# Fitting a nanobody to ribosomal protein L7ae

An arginine juts from a helix of the target, offering a binder both a greasy stem and a charged tip. The target is 50S ribosomal protein L7ae from Oscillospiraceae, and the binder is a nanobody, numbered sequentially along its chain.

Target: MKNSKRRWRKVNDRLLNFLGLCRRAGKMKIGCDTVIESVELKNAKLVLLANDISENTKKKVISAISGTTYEILDYSKDELSFALGKTCAVLSVEDEGFAKKLSELISNKGGTLND

Starting nanobody: EVQLVESGGGLVQPGGSLRLSCAASGGLLSIIELGWFRQAPGKEREFVAAIDFSIDFTAYADSVKGRFTISADNSKNTAYLQMNSLKPEDTAVYYCAKMPFFGLDDWGQGTLVTVSS

This is the structural model for those sequences.
Amino acid sequence: MKNSKRRWRKVNDRLLNFLGLCRRAGKMKIGCDTVIESVELKNAKLVLLANDISENTKKKVISAISGTTYEILDYSKDELSFALGKTCAVLSVEDEGFAKKLSELISNKGGTLND
Amino acid sequence: EVQLVESGGGLVQPGGSLRLSCAASGGLLSIIELGWFRQAPGKEREFVAAIDFSIDFTAYADSVKGRFTISADNSKNTAYLQMNSLKPEDTAVYYCAKMPFFGLDDWGQGTLVTVSS
Repeated sequence: MKNSKRRWRKVNDRLLNFLGLCRRAGKMKIGCDTVIESVELKNAKLVLLANDISENTKKKVISAISGTTYEILDYSKDELSFALGKTCAVLSVEDEGFAKKLSELISNKGGTLND
Repeated sequence: EVQLVESGGGLVQPGGSLRLSCAASGGLLSIIELGWFRQAPGKEREFVAAIDFSIDFTAYADSVKGRFTISADNSKNTAYLQMNSLKPEDTAVYYCAKMPFFGLDDWGQGTLVTVSS
């Protein structure tokens, strides 16, 4: 019962659920160095960062992925890690279809969809 | 809890077609994300296709794009995988699974597809 808010957000959060699908489809890489490699190999289509990523890690990632689209999610490291079952502050999406839909979901969530 | 059961597998010639079914019970298909996965002998289970009705999303593995189509009939609470232009490399046990985005570990029995001359 005391975990209901955390579990409820995970279950009912469309964007987190879709990220979980992306991971199970094998279209996601997780971790700062792994994501930078994903970009260098030209596999990454979108890079996503937790909203509480350390400034040092953020600067390292952003400078290394220059030229690749990135977004800062409205999720903490803990929220992402719990939803994905792995410690996650930085991830890359390696499929155009997943990346397009994620960008749409992020844009909609960032608008007036604070419902 | 939604339960999913696969069916429709069989033996088919290269270039042939087959339609797999994924029947849902204990809940509505329209409120879940569903994926098709496959496992060839001696290989890891791999993603094939996914559909999420709530966000109008479909995705396919590169190896099946243009040949496979995922769909659903909500009135029958059933999802389908239409497989066209089948190749020997498509031989595998096919699974449909609902996607709670973490912790999905219960796979069904699957349905065997064999593509052979």

That arginine is Arg24, and nearby lie the target's hydrophobic Phe18, Leu21 and Phe98. All structures and binding effects here are computed, and none has been tested experimentally. Each round modifies the working design, the best so far.

## Round 1: p.Ile55Thr

Q: Is this variant predicted to bind less well than the starting design?

A: No, about as well, and it is set aside. In CDR2, Ile55 rests against the target's Arg14, Phe18, Lys101 and Leu105, while the more polar threonine only grazes Lys101. New packing on target Phe18 by binder Glu33 and Asp52 may compensate.

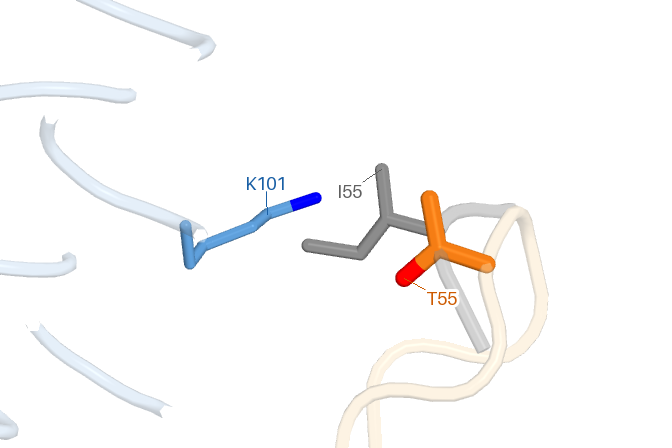
p.Ile55Thr near target Lys101, with the old binder overlaid on the new pose: old side chain gray, new orange, target residues blue. Dashes in these pictures mark polar contacts in a single prediction; some don't hold up in repeat predictions, and the text doesn't count them.

## Round 2: p.Phe57Val/p.Pro100Arg

Q: Is this variant worth pursuing for binding?

A: No, predicted binding is far worse, with no reliable pose. CDR2's Phe57 lies against the target's Phe18, Phe98 and Lys101, whereas CDR3's Pro100 merely brushes Arg24. Losing the aromatic ring is the likelier cause, though neither replacement is tested alone.

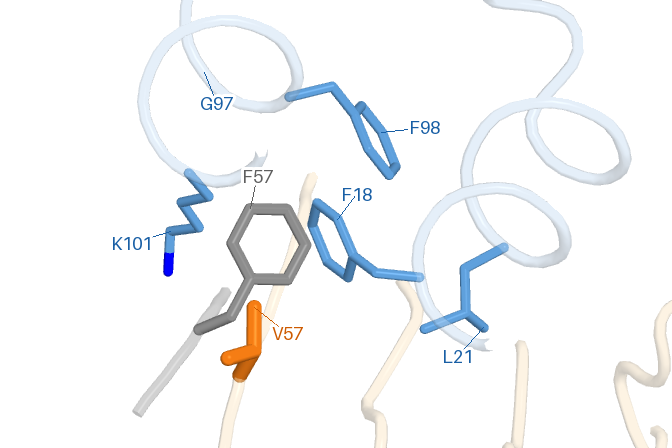
p.Phe57Val with target Phe18, Leu21, Phe98 and Lys101.

## Round 3: p.Glu33Ile/p.Pro100Arg/p.Phe102Tyr

Q: Do these replacements make the nanobody a weaker binder?

A: No, a stronger one in the model, and all are kept. In CDR1, Ile33 packs against the target's Asn17 and Leu21, plausibly suiting that hydrophobic spot better than glutamate. CDR3's Phe102 only skims target Ala83; Tyr102 forms a backbone-to-backbone hydrogen bond with it and nestles against Arg23, Leu84 and Gly85. Arg100 finds no lasting partner, while binder Asp105 gains a salt bridge to target Arg24. The credit cannot be divided.

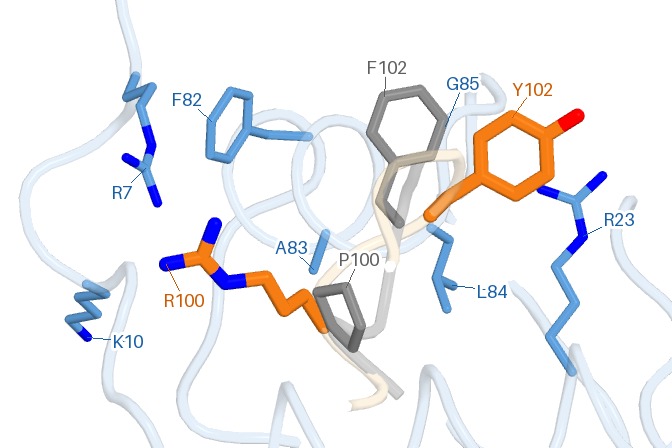
p.Phe102Tyr and p.Pro100Arg with target Arg23, Ala83, Leu84 and Gly85.

## Round 4: p.Asp105Ser

Q: Does this replacement leave predicted binding unchanged?

A: No, it goes down, so Asp105 stays. Neutral serine cannot maintain CDR3's salt bridge to target Arg24. Binder Phe37 also loses Arg24, and Tyr102 loses its hold on target Ala83 and Leu84, suggesting that the charge pair steadies its surroundings.

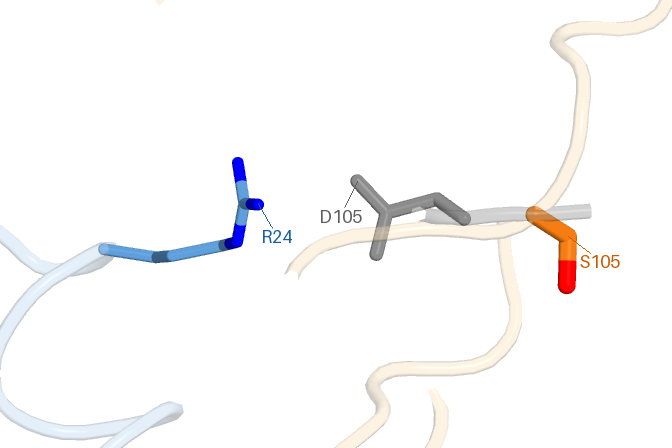
p.Asp105Ser beside target Arg24.

## Round 5: p.Ala59Met/p.Tyr102Glu

Q: Is predicted binding lower or higher after these replacements?

A: Far lower, and no convincing complex forms. CDR2's small Ala59 sits against target Phe98, where methionine may not fit. Glutamate at 102 puts a charge in place of the ring lying on target Arg23 and Leu84. Either could be responsible.

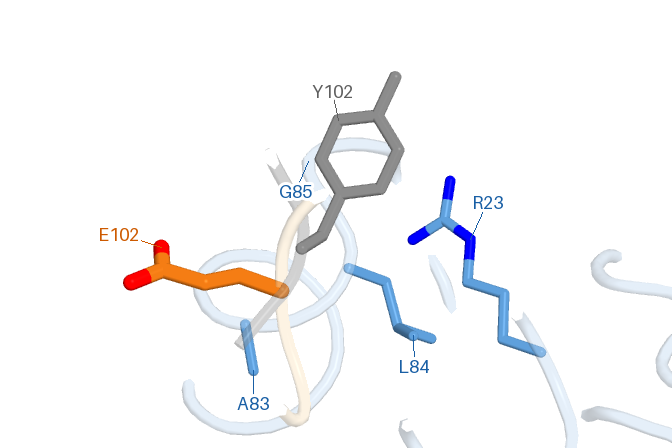
p.Tyr102Glu with target Arg23, Ala83, Leu84 and Gly85.

## Round 6: p.Phe57Lys/p.Arg100Asn/p.Phe101Ser

Q: Is this variant expected to bind less well than the working design?

A: Yes, much less well, with no dependable pose. Arg100 has no stable contact to lose, but binder Phe101 covers the target's Val11, Leu16, Asn17 and Phe82, among others. Lysine at 57 brings a charge to the hydrophobic patch around target Phe18 and Phe98, a plausible but unisolated cause.

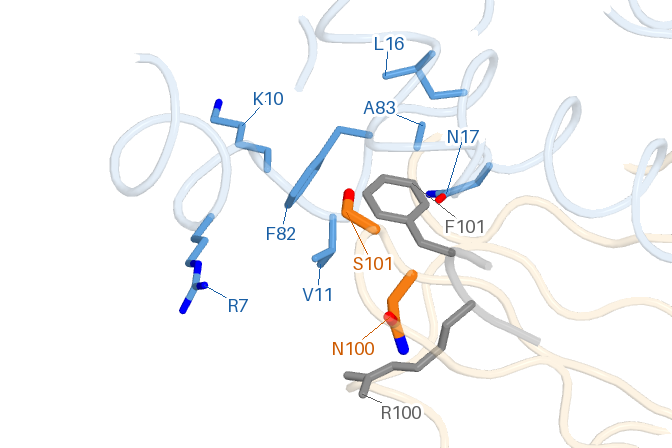
p.Phe101Ser and p.Arg100Asn with target Val11, Leu16, Asn17 and Phe82.

## Round 7: p.Ser54Asp/p.Phe101Gly

Q: Is this variant worth pursuing for binding?

A: Yes, it is predicted to bind better and becomes the working design. CDR2's Ser54 hardly reaches target Arg14, but aspartate packs against it and forms a salt bridge. Gly101 trades the ring's broad packing for a backbone hydrogen bond to target Asn17. The ring appears dispensable, at least alongside Asp54.

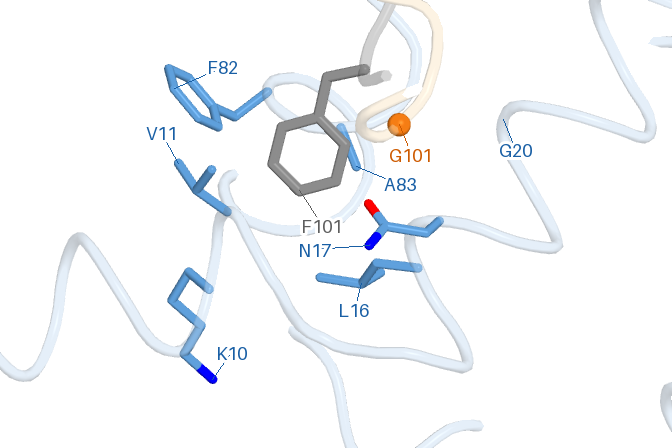
p.Phe101Gly with target Val11, Leu16, Asn17 and Phe82.

## Round 8: p.Asp52Ala/p.Gly101Thr

Q: Do these replacements weaken predicted binding?

A: Yes, and both are dropped. Ala52 in CDR2 gives up only a faint touch on target Phe18. Thr101 keeps the bond to target Asn17 and adds packing on Ala83. These contacts do not explain the decline.

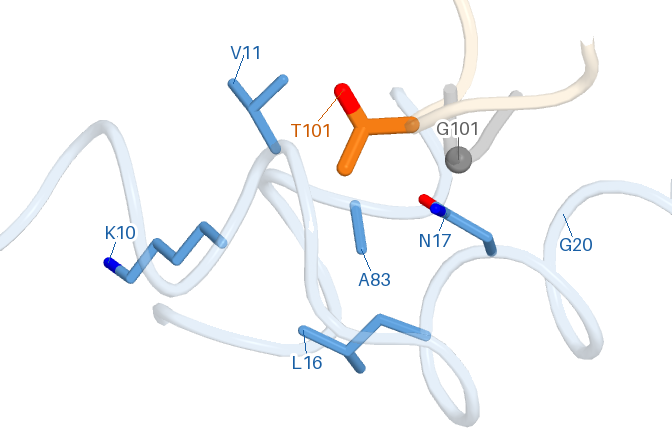
p.Gly101Thr with target Asn17, Gly20 and Ala83.

## Round 9: p.Ile33Phe/p.Met99Val

Q: Does this pair leave binding unchanged?

A: No, predicted binding falls sharply. Phe33 reaches beyond the target's Asn17 to Phe18 and Leu21. In CDR3, Met99 spans target Leu21 and Arg24, while shorter valine keeps only Leu21. Lost reach or crowding by the new ring could be at fault.

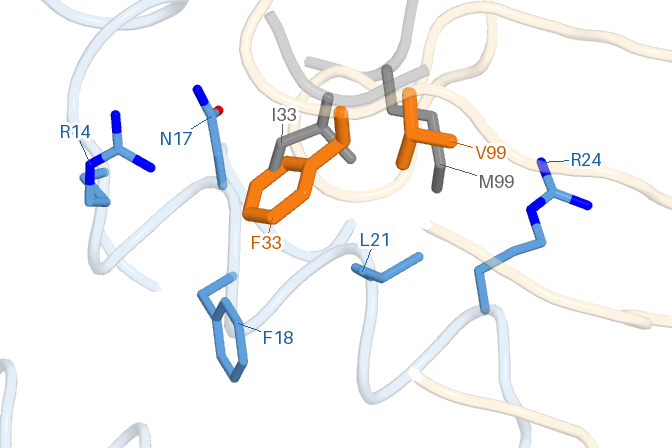
p.Ile33Phe and p.Met99Val with target Asn17, Phe18, Leu21 and Arg24.

## Round 10: p.Ile55Val

Q: Is predicted binding lower or higher after this replacement?

A: Higher, so Val55 is carried forward. Like isoleucine, it packs against the target's Phe18 and Leu105, and it adds packing on Arg14 and a backbone hydrogen bond to Lys101. Being smaller yet still nonpolar, unlike threonine, may let it settle closer.

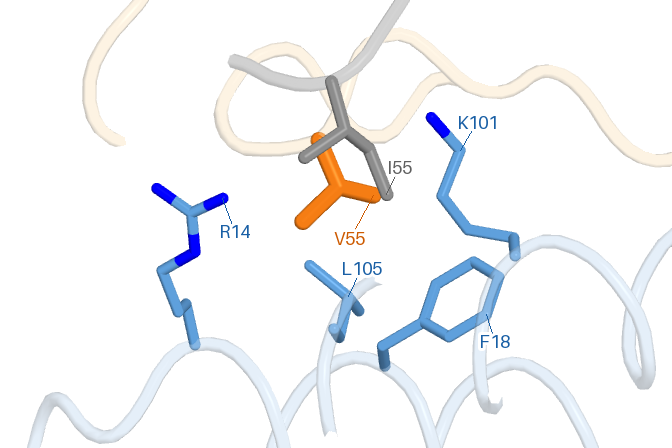
p.Ile55Val with target Arg14, Phe18, Lys101 and Leu105.

## Round 11: p.Leu104Ala

Q: Is this variant modelled to bind less well than the working design?

A: No, about equally, and Leu104 remains. Alanine loses this CDR3 position's packing on target Arg24, while binder Tyr102 gains a hydrogen bond to that arginine. The leucine contact seems to matter little.

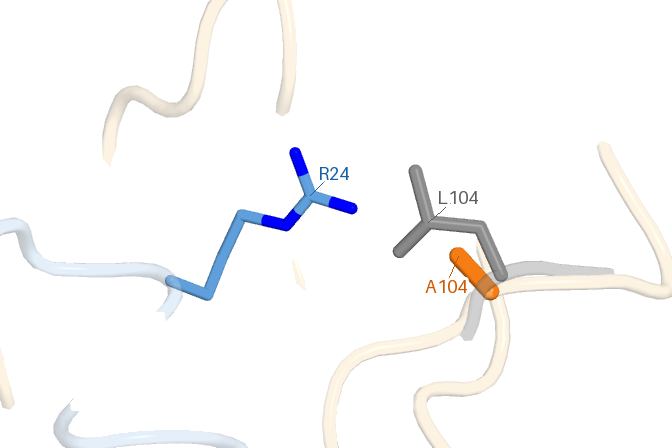
p.Leu104Ala beside target Arg24.

## Round 12: p.Arg100Ser/p.Tyr102Ile

Q: Is this variant worth pursuing for binding?

A: No, it is expected to bind worse. Position 100 touches the target only lightly either way. Ile102 keeps the backbone bond to target Ala83 but shifts toward Phe82, abandoning Arg23, Arg24 and Leu84. Binder Gly101 also loses its bond to target Asn17. The missing ring is the likelier culprit.

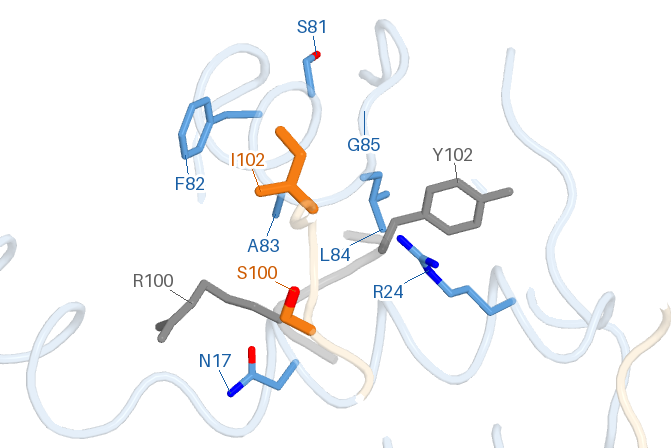
p.Tyr102Ile and p.Arg100Ser with target Arg24, Phe82, Ala83 and Leu84.

## Round 13: p.Val55Arg/p.Tyr102Arg

Q: Do these replacements make the nanobody a weaker binder?

A: Yes, far weaker by prediction. Arg55 loses valine's hydrophobic packing and brings a positive charge close to target Arg14. Arg102, like isoleucine, leaves the target's Arg23, Arg24 and Leu84 for Phe82 and Ala83. Repulsion and lost packing probably both contribute.

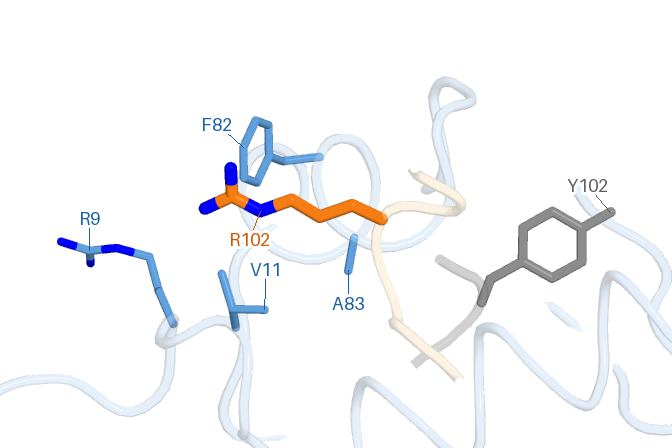
p.Tyr102Arg with target Phe82 and Ala83, the old binder overlaid on the new pose.

## Round 14: p.Ser30Gly/p.Ile32Pro

Q: Does this pair leave predicted binding unchanged?

A: No, it goes up, and both are adopted. Neither original CDR1 residue holds the target, Gly30 does not either, and Pro32 just grazes target Asn17. Elsewhere, binder Ile33 and Ala59 gain packing on target Leu21, and Asp54 gains a backbone hydrogen bond to Arg14. Glycine and proline may help indirectly by reshaping the loop.

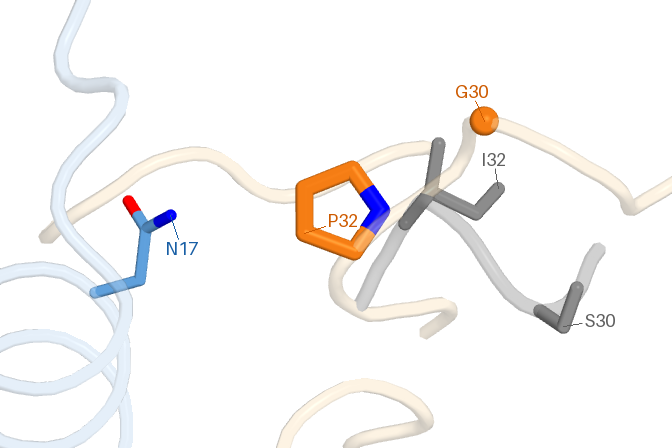
p.Ile32Pro and p.Ser30Gly near target Asn17.

## Round 15: p.Arg100Leu

Q: Is predicted binding lower or higher after this replacement?

A: Neither; it is essentially the same, and Arg100 stays. The arginine now hydrogen-bonds to the target's Asn12 and Val11 backbone, while leucine leans on Trp8 instead. The exchange appears to be even.

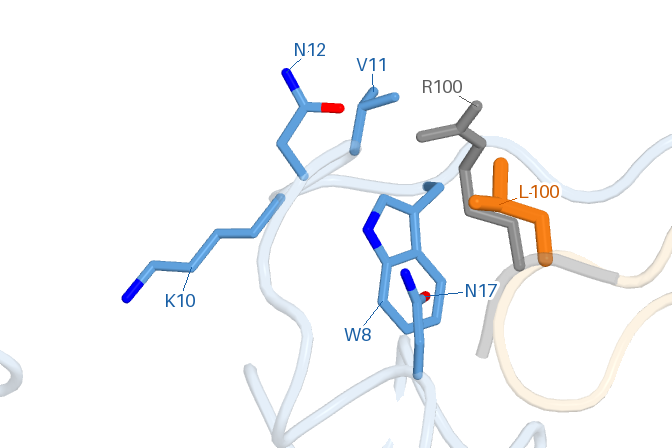
p.Arg100Leu with target Trp8, Val11 and Asn12.

## Round 16: p.Leu104Phe

Q: Is this variant predicted to bind less well than the working design?

A: No, much the same, and it is not retained. Phenylalanine loses leucine's packing on target Arg24 and finds no lasting substitute. As with alanine, the position seems tolerant.

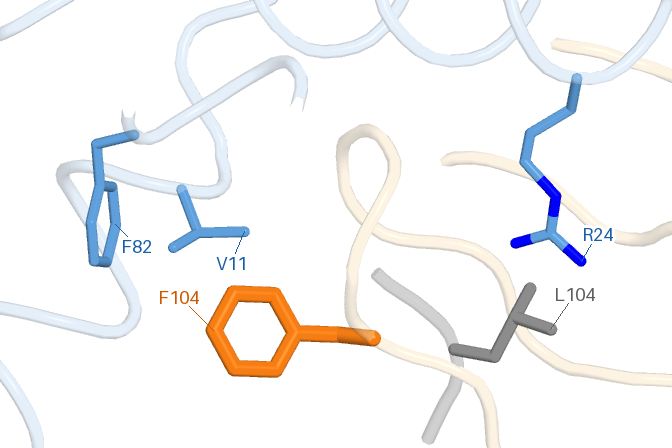
p.Leu104Phe with target Val11, Arg24 and Phe82.

## What this target wants

The best design comes from round 14, with a confidently modelled interface and far better predicted binding than the start. It carries p.Ser30Gly/p.Ile32Pro/p.Glu33Ile/p.Ser54Asp/p.Ile55Val/p.Pro100Arg/p.Phe101Gly/p.Phe102Tyr.

Final nanobody: EVQLVESGGGLVQPGGSLRLSCAASGGLLGIPILGWFRQAPGKEREFVAAIDFDVDFTAYADSVKGRFTISADNSKNTAYLQMNSLKPEDTAVYYCAKMRGYGLDDWGQGTLVTVSS

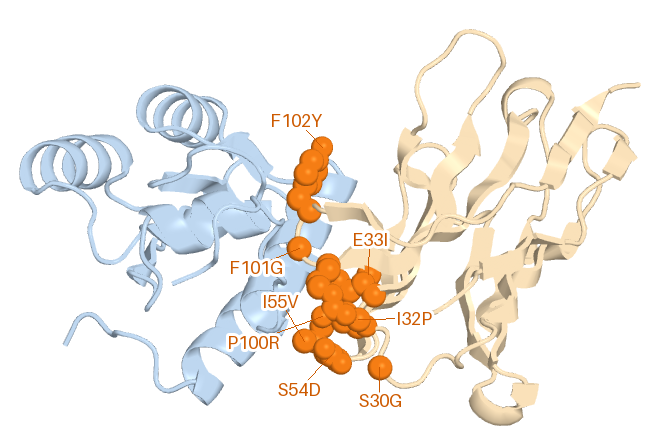
The final complex, target pale blue and binder pale orange, with side chains that differ from the start as orange spheres.

The predictions favor hydrophobic cover for the target's Phe18, Leu21 and Phe98: compact Val55, aromatic Phe57, small Ala59 and aliphatic Ile33 on the binder. Around target Arg24, they favor packing from framework Phe37 and Phe47, long Met99 and aromatic Tyr102, whose backbone also pairs with target Ala83. Acidic binder residues suit the target's arginines, Asp54 by Arg14 and Asp105 by Arg24. Gly101 and the Gly30/Pro32 pair are favored too, perhaps for loop shape, while binder positions 100 and 104 allow some variety.

The models argue against removing Asp105, placing positive charge near target Arg14, or giving up the rings at binder positions 57 and 102. Only the first of these warnings rests on a replacement tested alone.